Client: How does a small protein grip a site that mixes a strand edge, greasy patches and clusters of opposite charge? The target is the endoribonuclease YbeY from Leptolinea, and the binder is a 66-residue minibinder.

Target: MTLSCIRHIAKSSLSTTQTDGDVSIIFTNNTEIHNLNRDFRDVDAPTDVLSFPSDEVDPDSGVRYLGDIVISVEKAATQAKIAGKPLFDEISMLIVHGCLHLAGFDHSSDEQRDEMKKLQESILANLGIKNYSWPEEI

Starting binder: MPSRVILIIDAEREGDISRFDVYLFREDDPEPELSLTIDIPVDSGPRSLLDLIREVRRAVKEELLQ

A model of the two together, with the target as the first chain:
């Protein structure tokens, strides 16, 4: 996956949600994301993506900092292999998911989860990404 | 021309250092405006990855002001 693709996916996600502000997308490993998940979510396990929304506004420019998206490439690679899909499609989905969290979406309830899933699917479809894996009962 | 900044960071451990390969993009530009590597010693105290990313963002801002 190229840097230009990562930029484009993030742009598409934030533009679709009409969200202004700066973002950081960090690619790391299971060890580092495990530490974050434990320290900030009280979950002692690695995960695929974490989002850390921010309230910061740059005092010089007035631009809002939306926050950080942290992705474990190791976890994404494992999940993509298990699901039988390209790593590109998995990473793209994680970027979209993280951007939606920074835009203020969450999945605390069934209704919120369904809304967020539909939005993710729409953004991914517009990006030409359609080989995401779903539970077998779908 | 206001444009969203997208910072893409590849963070990895290389021996006794944390290495951050940093690419700064303006939202509408497919090429990075800034590319740099920042190395931070892993023994500089108990700091989370988020604390280190905050330092990286500060360094990027300072680089843009020069």
């Amino acid at each position: 996956m190229t840097l230009s693709c990562i930029r484009h996916i993030a742009k598409s996600s934030l533009s679709t949600t009409q969200t202004d502000g700066d973002v950081s997308i960090i690619f790391t490993n299971n060890t580092e994301i495990h530490n974050l998940n434990r320290d900030f979510r009280d979950v002692d396990a690695p995960t695929d993506v974490l989002s850390f929304p921010s309230d910061e506004v740059d005092p010089d420019s007035g631009v809002r900092y939306l926050g950080d998206i942290v992705i474990s490439v190791e976890k994404a690679a494992t999940q993509a292999k298990i699901a039988g899909k390209p790593l590109f499609d998995e990473i793209s989905m994680l970027i979209v998911h993280g951007c939606l969290h920074l835009a203020g979406f969450d999945h605390s309830s069934d209704e919120q989860r369904d809304e967020m899933k539909k939005l993710q699917e729409s953004i991914l479809a517009n990006l030409g990404i359609k080989n995401y894996s779903w539970p077998e009962e779908i | 021309m206001p444009s969203r900044v997208i910072l893409i960071i590849d963070a990895e451990r290389e021996g006794d250092i944390s290495r951050f390969d940093v690419y700064l993009f303006r939202e509408d530009d497919p090429e990075p405006e800034l590319s740099l590597t920042i190395d931070i010693p892993v023994d500089s105290g108990p700091r989370s990855l988020l604390d280190l990313i905050r330092e990286v963002r500060r360094a990027v801002k300072e680089e843009l002001l020069q």

Consultant: It has to satisfy backbone hydrogen bonds, cover nonpolar surface and place its charges compatibly, all at once. Here the binder's first strand pairs with the target's V23 to F27, while its second strand and helix lie against the surfaces on either side. Every structure and change in binding we discuss is a computed prediction, unconfirmed by measurement.

Client: True or false: L7→F with I9→G, in the binder's first strand, is predicted to boost affinity.

Consultant: False; predicted affinity falls sharply. Binder L7 and I9 make backbone hydrogen bonds to the target's V23, I25 and F27, and both positions lose them. F7 turns toward the target's L3, I6 and R7, while G9 gives up contact with target I26. Disrupted strand pairing is the likely cause.

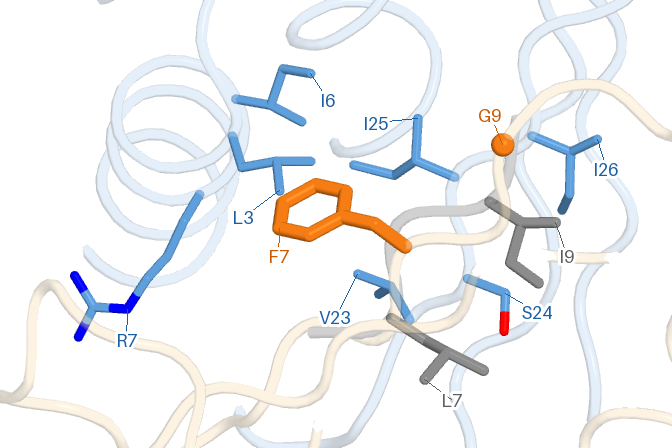
L7→F and I9→G near target L3, I6, R7 and V23 to I26, with old side chains gray, new ones orange and target residues blue. The close-ups each come from a single predicted structure, whose polar contacts are dashed; the text counts only contacts that most of the models share.

Client: Might a variant with Y23→F, R57→L and K61→Q be expected to bind more poorly?

Consultant: Yes, much poorer binding is expected. On the second strand, F23 still touches target L3. On the helix, however, binder R57 loses its salt bridge to target E56, and K61 its bridges to D58 and D60. Leaving that acidic loop without these partners probably hurts.

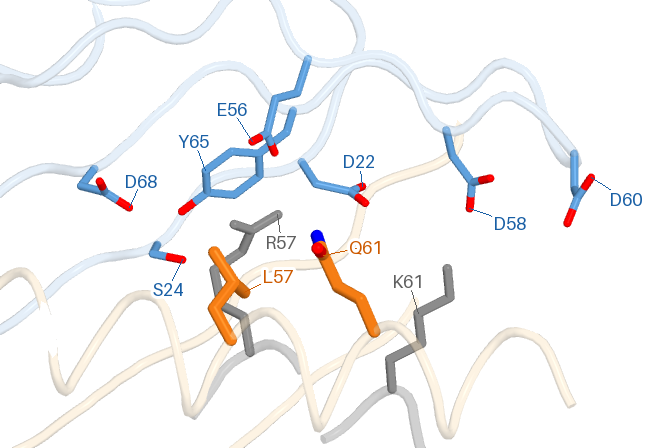
R57→L and K61→Q near target E56, D58, D60 and Y65.

Client: Rate the loop edits D28→S and D29→Q as positive, negative or null for predicted affinity.

Consultant: Positive, most likely, making this the best design so far. Binder S28 gives up a salt bridge to target K11, Q29 keeps the backbone hydrogen bond to target R7, and binder P30 gains one to target S4. Shedding acidic residues may let the loop settle better, though the contacts hardly explain the gain.

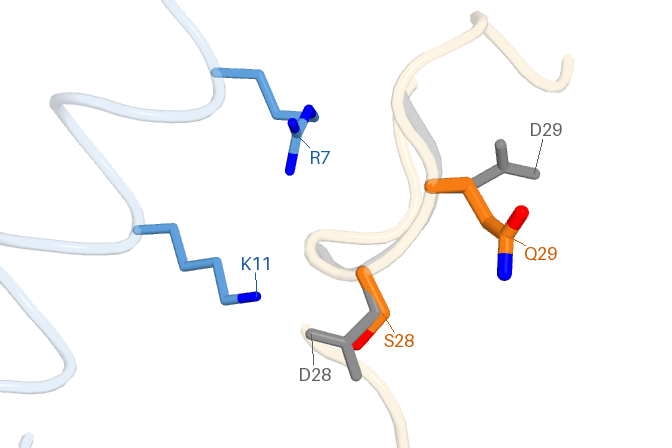
D28→S and D29→Q beside target R7 and K11.

Client: With those carried forward, true or false: V5→R and I6→Y should raise affinity.

Consultant: False; predicted affinity stays about level. Binder R5 preserves the backbone bonds to target D22 and V23. Y6 still lies against target R7, A10 and V23 and adds a hydrogen bond to the K11 backbone, but the binder's loop loses bonds to target R7 and S4. These changes may cancel.

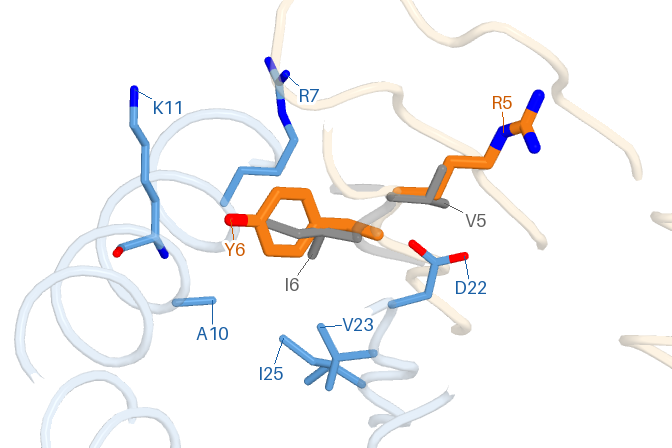
I6→Y and V5→R near target R7, A10, K11, D22 and V23.

Client: Might V5→A, Q29→L and R57→G be expected to weaken binding?

Consultant: Yes, and by a wide predicted margin. Binder A5 and L29 retain their backbone bonds, but G57 loses both the salt bridge to target E56 and the contact with Y65. Glycine also tends to destabilize helices, so position 57 is my main suspect.

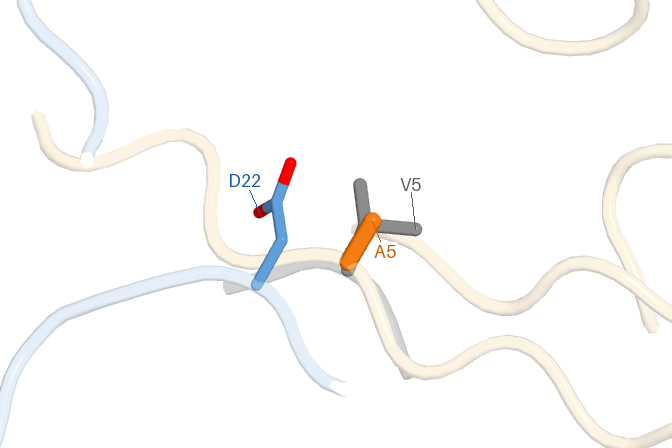
V5→A beside target D22.

Client: How would you rate V5→A, F25→Q and E27→F for predicted affinity?

Consultant: Strongly negative, most likely. In the loop, binder F27 spreads over target R7, A10, K11, L14 and V23, and A5 stays paired. But second-strand Q25 loses the phenylalanine's contact with target L3, and binder R4 lets go of target L14, T19 and G21. The new ring may crowd R4 out; added contact need not be a gain.

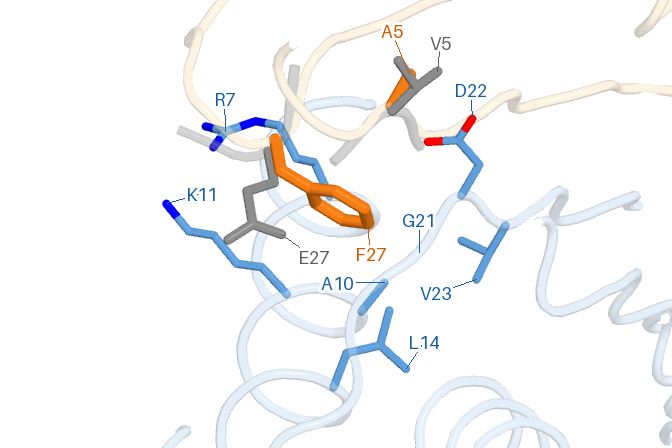
E27→F and V5→A near target R7, A10, K11, L14, D22 and V23.

Client: True or false: L7→A, E27→H and L50→P are predicted to strengthen binding.

Consultant: False; the prediction is far weaker. Binder A7 keeps the strand pairing, but H27 only grazes target R7 and K11. On the helix, L50 nestles among target L36, F40, F52 and D68, whereas P50 reaches only L36 and F52. Proline may both underfill this patch and strain the helix.

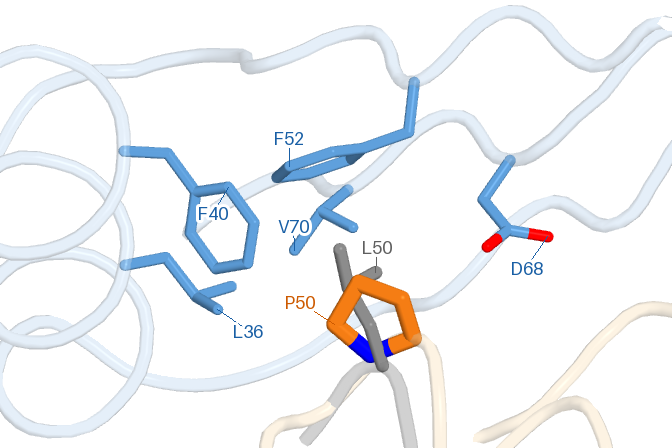
L50→P among target L36, F40, F52, D68 and V70.

Client: Might E27→D, L50→V and R57→M be expected to bind worse?

Consultant: Yes, far worse in the model, and the binder shifts position. Its D27 loses the bond to target R7, the shorter V50 no longer reaches F40, and M57 leaves E56 and Y65. Even conservative-looking edits can add up to losses across the interface.

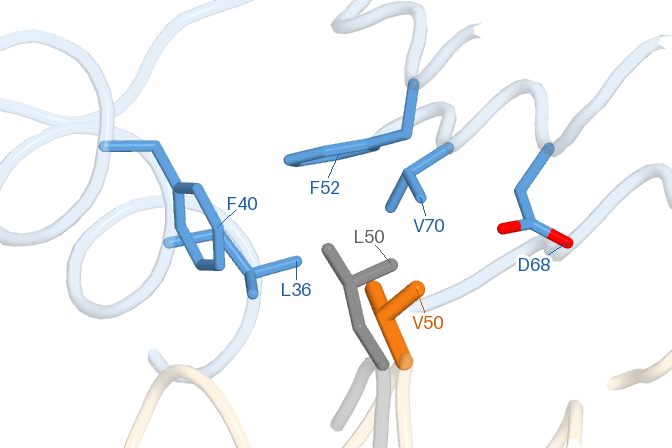
L50→V among target L36, F40, F52, D68 and V70.

Client: Is I9→A with L50→K predicted to be positive, negative or null?

Consultant: Negative, most likely. Binder A9 keeps its backbone bonds but no longer covers target I26. K50 touches target F40 and F52, yet loses L36 and D68 and brings a charge to a largely greasy patch. Either loss of nonpolar cover could be responsible.

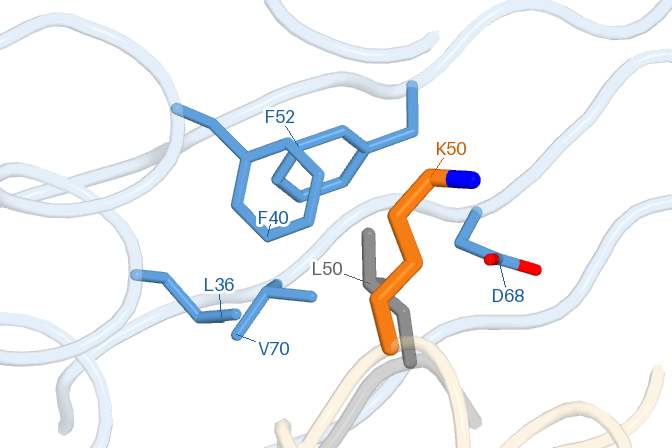
L50→K among target L36, F40, F52, D68 and V70.

Client: True or false: E27→I with Q29→Y should improve affinity.

Consultant: False; affinity is predicted to hold roughly steady. Both binder positions keep their backbone bonds to target R7, and I27 rests against K11 as the glutamate does. The acid at position 27 therefore seems dispensable.

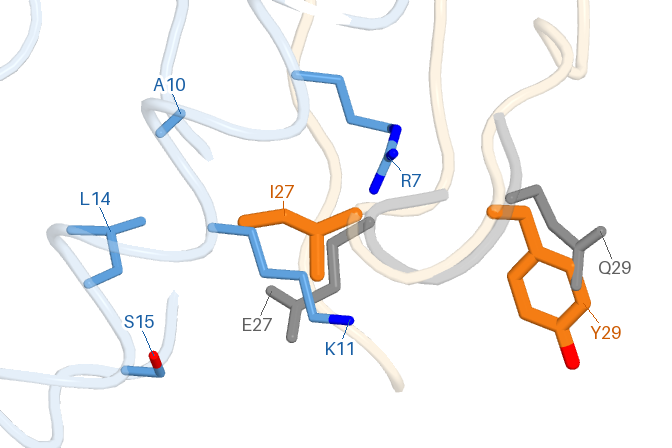
E27→I and Q29→Y near target R7, A10, K11, L14 and S15.

Client: Might S3→D, V5→R and S18→M be expected to bind more poorly?

Consultant: No; this variant should bind better, and becomes the best design so far. Second-strand M18 reaches target E32, where the serine has no lasting contact, and binder A11 gains a backbone bond to target T28. D3, in the opening loop, stays free of the target, and R5 keeps its backbone bonds. Methionine may extend the interface usefully, but no edit is isolated.

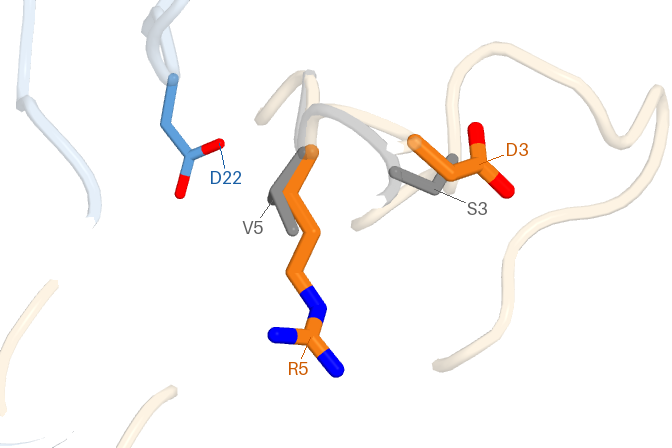
V5→R and S3→D near target D22.

Client: Building on that design, rate R26→S, L49→I and R57→L for predicted affinity.

Consultant: Negative, most likely. Binder position 26 only brushes target R7 either way, and I49 on the helix still meets L36. L57 keeps target Y65 but loses the salt bridge to E56, again suggesting that a purely greasy side chain falls short there.

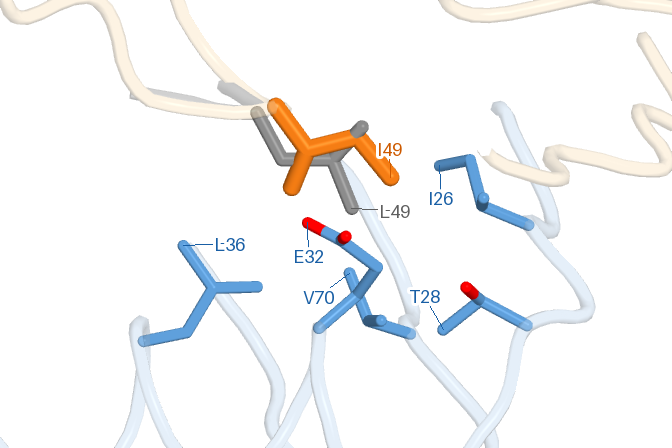
L49→I near target I26, T28, E32, L36 and V70.

Client: True or false: D10→N, Y23→G and R54→A are predicted to boost affinity.

Consultant: False; a large drop is predicted. Binder N10 only skims the target's strand, G23 all but abandons target L3, and A54 on the helix loses a salt bridge to E56. Removing the ring at 23 could both uncover L3 and loosen the binder's own sheet.

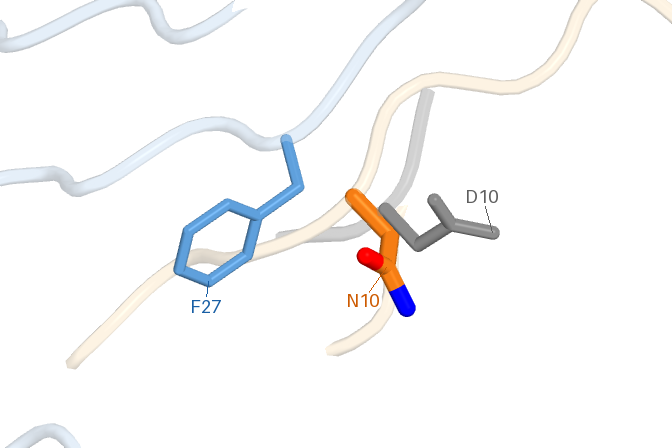
D10→N beside target F27.

Client: Might E27→Q, L50→F and R57→H be expected to weaken binding?

Consultant: No; binding should be similar. Binder Q27 keeps its contacts with target R7 and K11, and F50 covers F40 and F52 as leucine does. H57 loses the bridge to target E56 but hydrogen-bonds to S24 and Y65, so other polar contacts can apparently stand in for it.

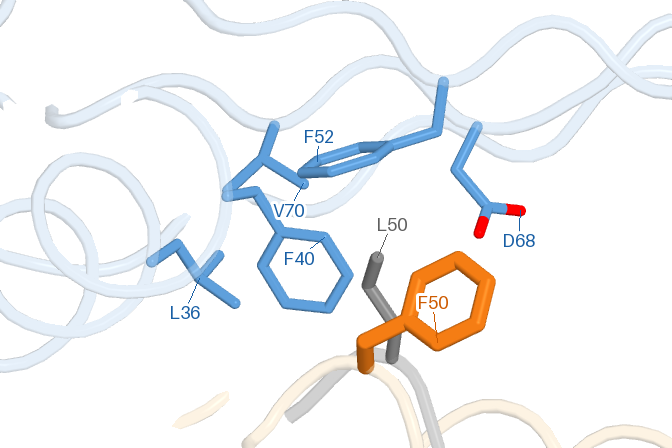
L50→F among target L36, F40, F52, D68 and V70.

Client: Rate S48→T with R54→A for predicted affinity.

Consultant: Null, most likely. Binder T48, just before the helix, touches target F40 as serine does. A54 loses its bridge to target E56 at little apparent cost, perhaps because binder R57 also serves that residue. This points toward Y23→G or D10→N as the cause of the earlier drop.

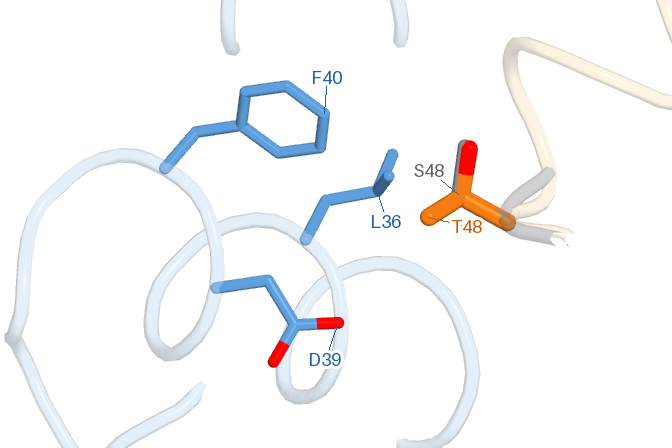
S48→T near target L36, D39 and F40.

Client: True or false: Y23→K, P30→A and S48→F should increase affinity.

Consultant: False; predicted affinity goes down. Binder K23 still touches target L3, though a charged chain is probably poorer cover than a ring. F48 moves from target F40 to D39. A30 makes little contact, and nearby binder E27 loses its bond to target R7. Any of these could contribute.

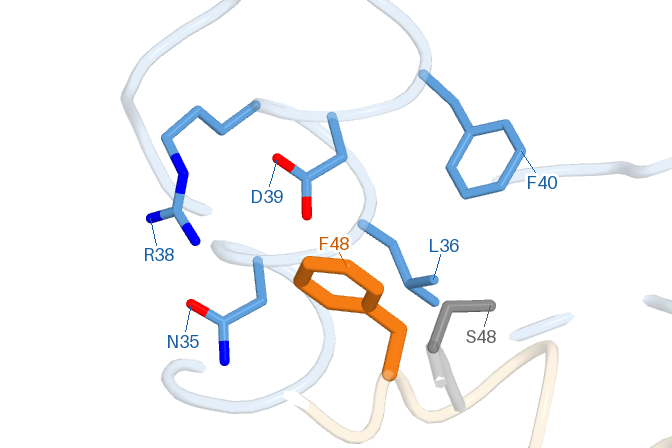
S48→F near target N35, L36, R38, D39 and F40.

Client: Might R5→K with A11→N be expected to bind more poorly?

Consultant: No; the prediction is about the same. Binder K5 adds a salt bridge to target D22, and N11 bonds to T28 through its side chain instead of its backbone. Both preserve the strand pairing. The new polar contacts may merely replace bonds to water.

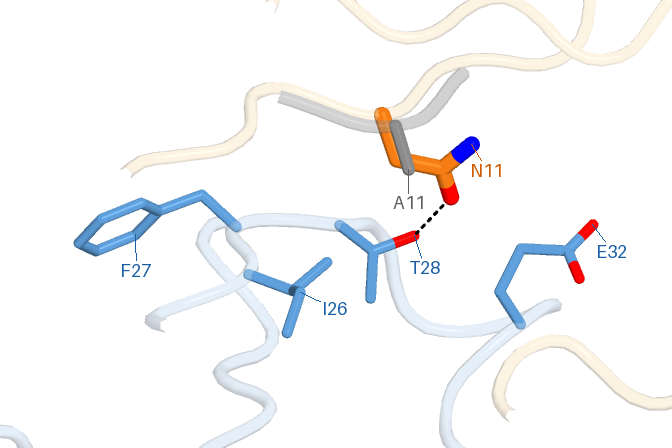
A11→N near target I26, F27, T28 and E32.

Client: Would you predict P2→K with L7→H to be positive, negative or null?

Consultant: Null, most likely. Near the binder's tip, P2 only grazes target D20, and K2 has no lasting contact. H7 keeps leucine's backbone bonds to target V23 and I25 and its contact with S24, so this position seems to tolerate a polar ring if the pairing survives.

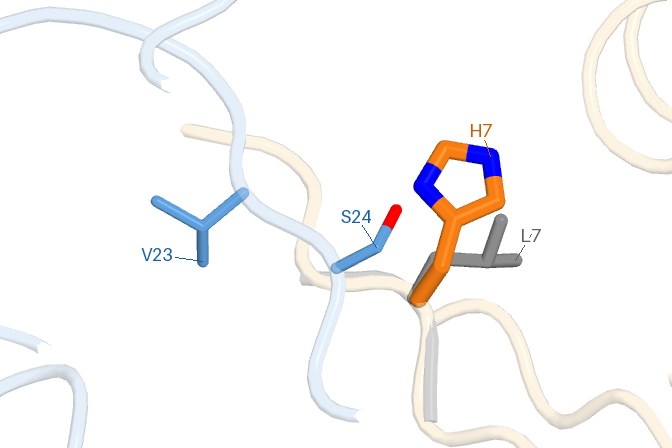
L7→H beside target V23 and S24.

Client: Which design comes out best overall?

Consultant: The one carrying S3→D, V5→R, S18→M, D28→S and D29→Q. It is predicted to bind far better than the start, with a confidently modelled interface.

Final binder: MPDRRILIIDAEREGDIMRFDVYLFRESQPEPELSLTIDIPVDSGPRSLLDLIREVRRAVKEELLQ

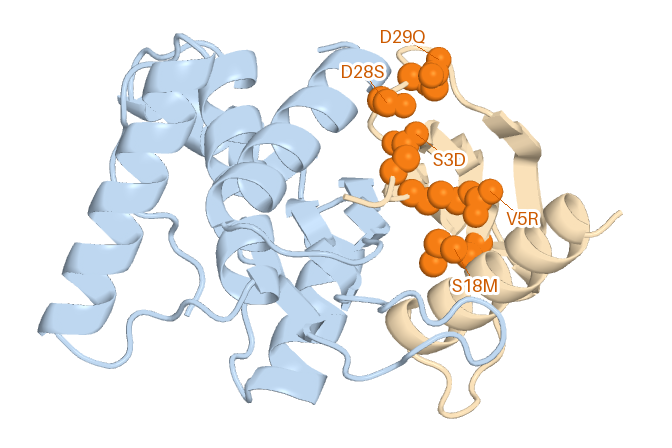
The final complex, with the target pale blue, the binder pale orange and side chains that differ from the start as orange spheres.

Client: So what does this target want from a binder?

Consultant: The predictions favor an unbroken strand pairing, through binder positions 5, 7, 9 and 11, with the target's V23 to F27. Side chains at 5, 7 and 11 have some freedom, but isoleucine is favored at 9, over target I26. Around target L3, they favor binder I8 and the aromatic Y23 and F25.

On the helix, they favor leucine or phenylalanine at 50 against target F40 and F52, arginine or a hydrogen-bonding histidine at 57, and lysine at 61 facing target D58 and D60. The best design also has methionine at 18, neutral residues at 28 and 29, and a small side chain at 48.

Since edits come in groups, individual blame is inferred. Still, the predictions argue against glycine in the strands or helix, proline, valine or lysine at 50, a purely nonpolar residue at 57, and trading nonpolar cover for a small or charged side chain.